Researcher: Which surface of the target, a phosphocarrier protein from Bacillota, does this nanobody cover?

Target: MKEEVFKVALETGLHARPAGILVKAAGAFKSRIELSAHGRTAPAKSIVGIMGLGAEKGDEVTVKAEGPDEEQAVKAMGAYLTGEKQ

Starting nanobody: EVQLVESGGGLVQAGDSLRLSCTASGRISSDAFMAWFRQAPGKEREFVSVINIREGFSDYADSVRGRFSISADSAKNTVYLQMNSLKPEDTAVYYCAVIRNPKGARLDYEENYDHWGQGTQVTVSS

In silico complex, binder last:
């Protein structure tokens, strides 16, 4: 299990298009990935869940991954949350 | 103003398939999500499925996951709900709805949707 906290750098927050891109990227990993913010937790592969986190720019999001590619999964999710990757 | 028109409802037997469609008139932004909700007699309206029209990001309620498939034709401002392996429990009025500026809103909460269609009846007999 790998877990790391990232600060959202996305200007619009984790909404619509950025959220959809993250969810699609999460689908490439075999690990079970969860994101948490504001006391809520959602599977990274669920657009309904991810948008429901209400994560805005400056918010902290905890990424938790468990599986054969857990380290890569956490790093990839972090890259999307911080705006490093599109 | 956005107007939503559903079609494709009907009476079918358990195990059958139906395809619903919903066409939106008016301008739909690339951020917009369109969803299907349903309301069975005597029950509250519940979320079924949602899709972002332009990007195709979609999700489903657990009760229909694996049986229903949502898709979109952005050129026609139309979404489709393919309903396979229908059960009597799927009997309901199916409503199409749109949220044009989702802004992190819960997509499965009906109160976040701006516009609603009039609904189309789906009846599944055993």

Modeller: Mainly two helical stretches and their adjoining loops, including the target's Ala16, Arg17, Ser46, Ile47, Val48 and Met51. All structures and binding outcomes here are computed, not measured. Numbering is sequential along each chain, with no antibody scheme.

Researcher: Each mutant builds on the running best, initially the starting nanobody. What does E55Q+F57R+L107F do?

Modeller: It is predicted to be very harmful, leaving no reliable pose. Originally, Glu55 forms a salt bridge with target Arg17, Phe57 packs against target Gly20 and Ile47, and Leu107 against target Val48 and Met51. Any of the replacements could be responsible.

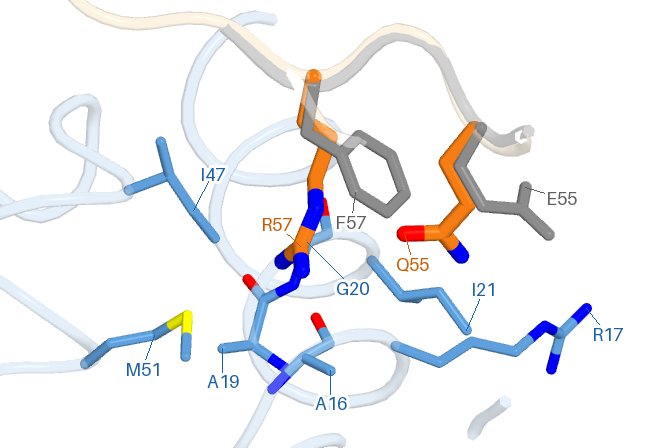
F57R and E55Q overlaid on the earlier pose near target Arg17, Gly20 and Ile47, with old side chains gray, new ones orange and target residues blue. In every panel, a dashed line is a polar contact in that particular model; the description keeps to bonds found in a majority of the models.

Researcher: And N52H+S58T+N112Y?

Modeller: This comes out ahead in the prediction and becomes the running best. Binder position 58 grazes target Ile47 before and after, and the others make no lasting contact, so the contacts don't explain the gain.

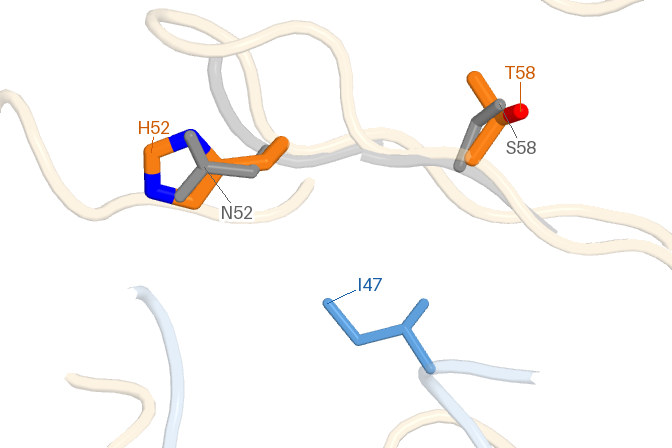
S58T and N52H with target Ile47.

Researcher: What about D59K+R106N+L107K?

Modeller: It falls far behind in the prediction, without a dependable pose. Asp59 in CDR2 had hydrogen-bonded to target Ser46 and the Val48 backbone, which lysine, a donor, probably cannot reproduce. The mutant also removes Arg106, which lay against target Gly52, and puts charge in Leu107's hydrophobic site.

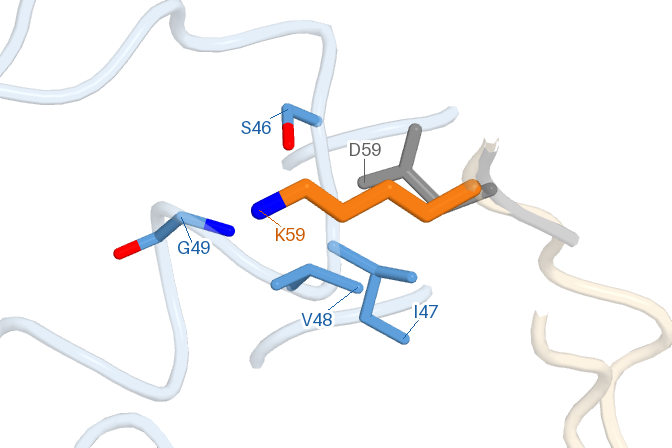
D59K overlaid on the earlier pose near target Ser46 and Val48.

Researcher: R54E alone?

Modeller: That is predicted to be helpful and is carried forward. Neither side chain holds a steady target contact in this comparison. Reversing this CDR2 charge may suit the target's positive Arg17, but that is an inference.

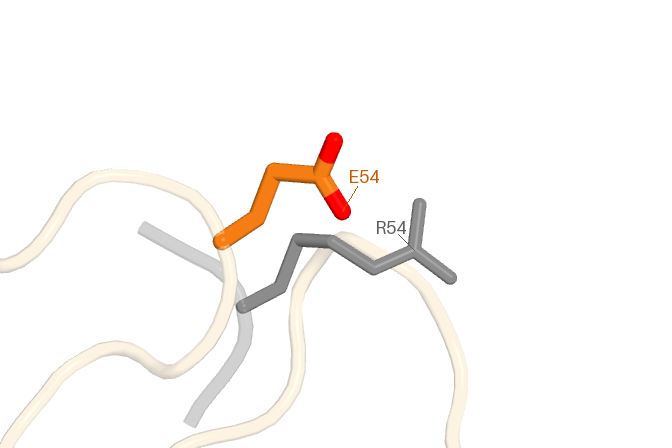
R54E, with no target residue near enough to draw.

Researcher: How does G104N+R106I+L107I fare?

Modeller: The prediction puts it far behind, with no trustworthy pose. In CDR3, Gly104 had brushed target His15, Arg106 met target Gly52, and Leu107 covered target Ile47, Val48 and Met51. Losing glycine's flexibility or adding branched isoleucines might distort the loop.

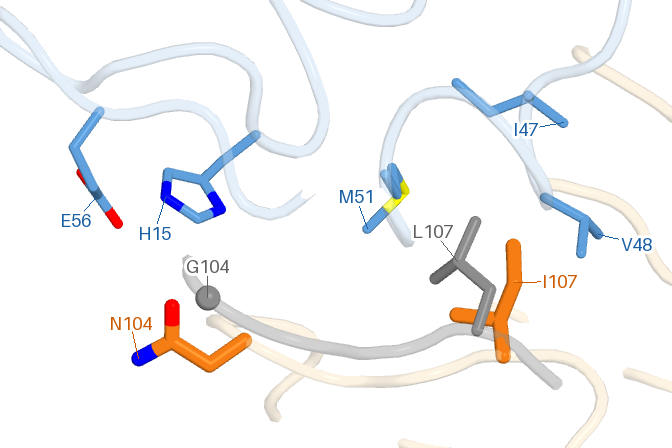
L107I and G104N with target His15, Ile47, Val48 and Met51.

Researcher: And I99N?

Modeller: It is predicted to be harmful. Neither residue has a steady target contact, yet CDR3 shifts: Ala105 gains packing on target Met51 and a backbone hydrogen bond with target Gly52, while Arg106 loses its packing there. A hydrophobic residue at 99 may support the loop.

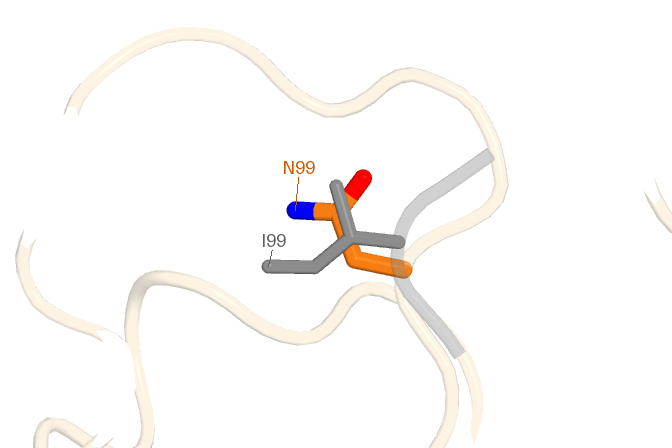
I99N, with no target residue within drawing range.

Researcher: What happens with L107A?

Modeller: The mutant comes out far behind in the prediction, and no convincing pose remains. This isolates the binder's Leu107. Alanine is presumably too short to cover the hydrophobic patch of target Ile47, Val48 and Met51.

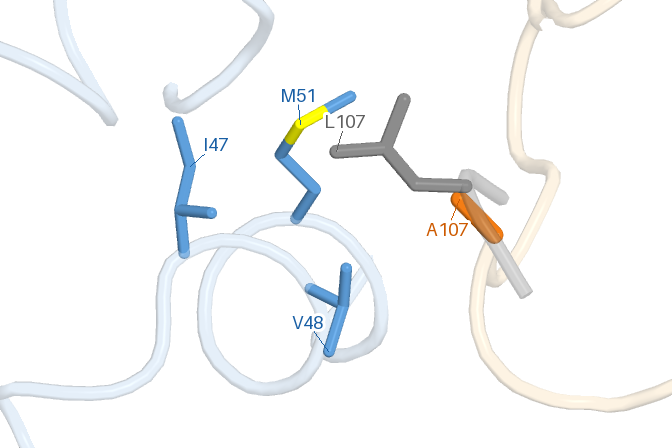
L107A with target Ile47, Val48 and Met51.

Researcher: What about D31L+F57L+L107Y?

Modeller: It is predicted to be strongly harmful, with the pose left uncertain. Asp31 only skimmed target Ala16 and Arg17, while Phe57 rested on target Gly20 and Lys24. Tyrosine may be too bulky for Leu107's site, though the other replacements could contribute.

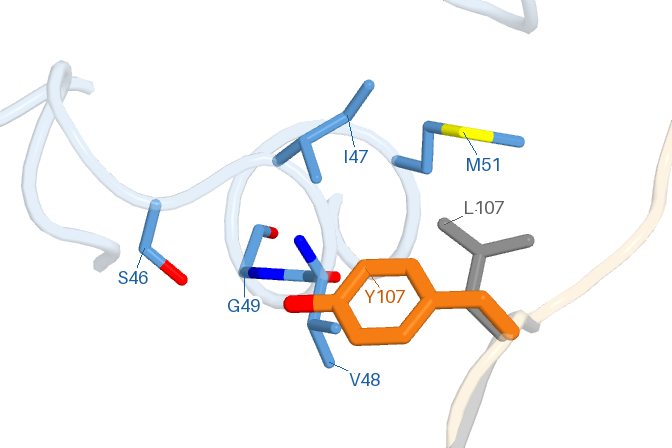
L107Y overlaid on the earlier pose near target Ile47, Val48 and Met51.

Researcher: And F57E+D59T+D108W?

Modeller: Far behind in the prediction, with no settled pose. It removes Phe57's ring from target Gly20, Asp59's carboxylate from target Ser46 and the Ile47 and Val48 backbone, and Asp108 from target Val48. Their separate costs are unknown.

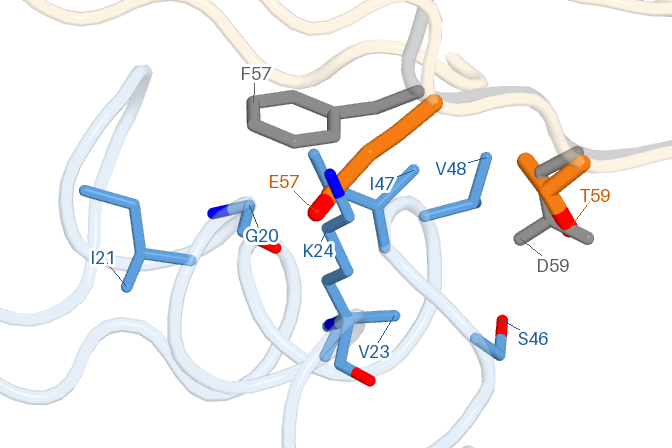
F57E and D59T overlaid on the earlier pose near target Gly20, Lys24, Ser46 and Val48.

Researcher: How about R100Q+P102T+Y109R?

Modeller: These CDR3 replacements are predicted to be helpful together and join the running best. Pro102 packed against target Ala16, whereas threonine lightly touches target His15, Ala16 and Met51. Positions 100 and 109 make no lasting contact either way, leaving the gain unexplained.

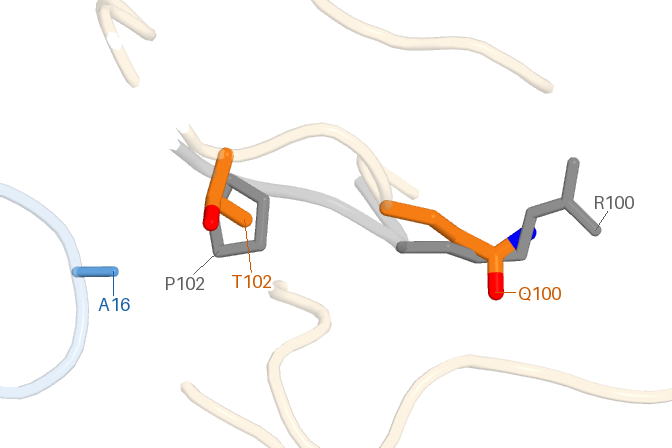
P102T and R100Q with target Ala16.

Researcher: And S29L+I53W+I99L?

Modeller: The prediction places it ahead, so it is kept. None of these positions steadily touches the target before or after, but the binder's Thr102 now packs against target Ala16. The effect may come through loop shape, and position 99 stays hydrophobic.

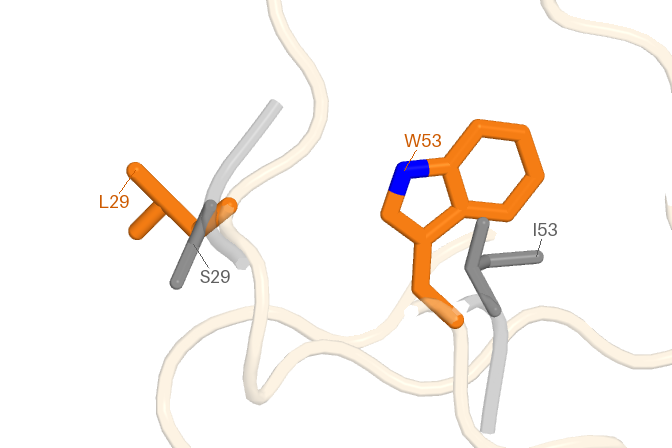
S29L and I53W, with no target residue near enough to show.

Researcher: What does E54D+D59L+G104D do?

Modeller: It is predicted to be very harmful and yields no reliable pose. In the running best, Glu54 now forms a salt bridge with target Arg17, and Gly104 makes a backbone hydrogen bond to target His15. Both could be disturbed, and leucine's side chain cannot accept Asp59's hydrogen bonds.

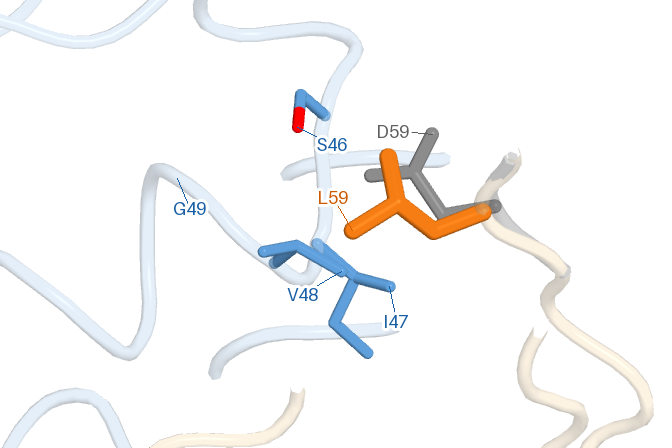
D59L overlaid on the earlier pose near target Ser46, Ile47 and Val48.

Researcher: And E54Y+D59Y+L107R?

Modeller: This lands far behind in the prediction, without a credible pose. It removes an acid from target Arg17, puts a large ring where Asp59 meets target Ser46, and brings charge to the target's hydrophobic patch. Each is a plausible cause.

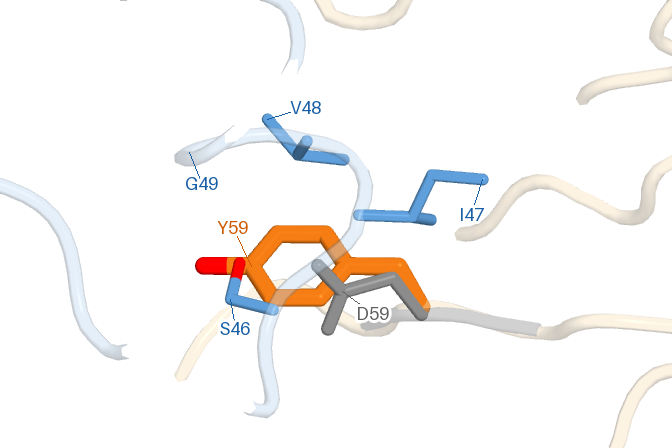
D59Y overlaid on the earlier pose near target Ser46, Ile47 and Val48.

Researcher: What about A105Q?

Modeller: It is predicted to be severely harmful. Both side chains merely graze target Met51, but the binder's Thr102 loses its packing on target Ala16. The larger residue may displace CDR3, though the contacts hardly explain so large a drop.

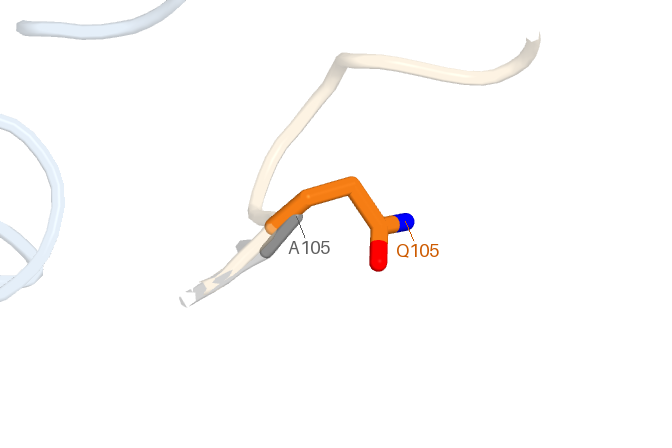
A105Q, with no target residue close enough to draw.

Researcher: How does F33I+E55Q+T58L fare?

Modeller: It comes out far behind in the prediction. Phe33 in CDR1 spans target Ala16, Ile47 and Met51, while isoleucine holds no steady contact. Neutral Gln55 loses the salt bridge and only brushes target Arg17. Position 58 still grazes target Ile47, so the other two seem likelier causes.

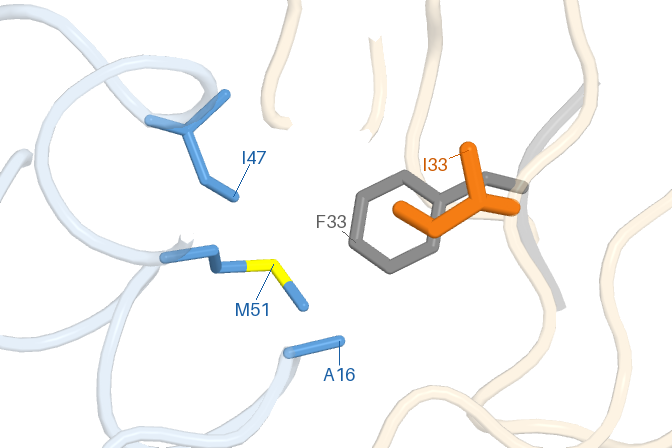
F33I with target Ala16, Ile47 and Met51.

Researcher: And F33L+R106T+L107I?

Modeller: Together they are predicted to be very harmful. Leu33 keeps target Ala16 and Met51 but misses Ile47. Thr106 loses target Gly52, and ending arginine's proximity to the like-charged target Arg40 does not rescue the mutant. Ile107 retains leucine's partners, while Glu55 stops packing on target Arg17.

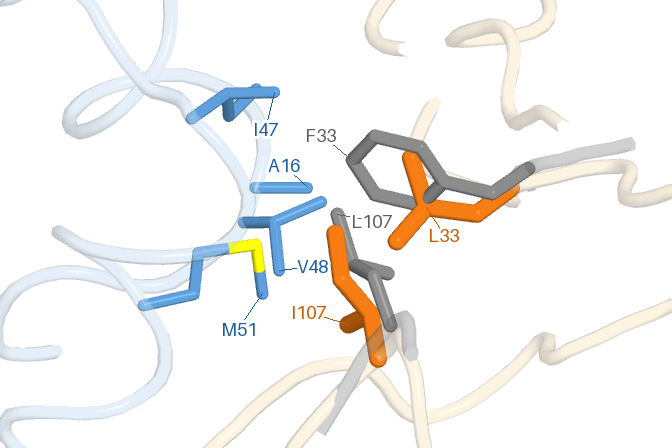
L107I and F33L with target Ala16, Ile47, Val48 and Met51.

Researcher: Which design is best overall?

Modeller: The one carrying S29L+N52H+I53W+R54E+S58T+I99L+R100Q+P102T+Y109R+N112Y. It comes out far ahead of the start in the prediction, with a confidently modelled interface.

Final nanobody: EVQLVESGGGLVQAGDSLRLSCTASGRILSDAFMAWFRQAPGKEREFVSVIHWEEGFTDYADSVRGRFSISADSAKNTVYLQMNSLKPEDTAVYYCAVLQNTKGARLDREEYYDHWGQGTQVTVSS

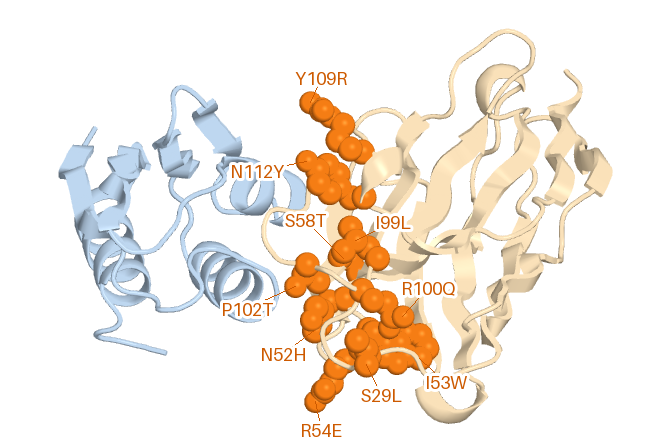
The final complex, with the target pale blue, the binder pale orange and side chains differing from the start as orange spheres.

Researcher: What does this target want from a binder?

Modeller: The predictions favor hydrophobic cover for target Ala16, Ile47, Val48 and Met51, supplied chiefly by the binder's Phe33 and Leu107, with framework Phe47 against Val48 and Phe57 over target Gly20. They favor acids at binder positions 54 and 55 facing target Arg17, and Asp59 accepting hydrogen bonds around target Ser46. In CDR3, they favor small residues at 104 and 105 and a hydrophobic one at 99.

Single replacements argue against alanine at 107, glutamine at 105 and asparagine at 99. Replacing Phe33, Glu55, Phe57, Asp59, Gly104 or Arg106 also looks risky, though that evidence comes only from combined changes. The predicted gains come from the margins, with the central contacts preserved.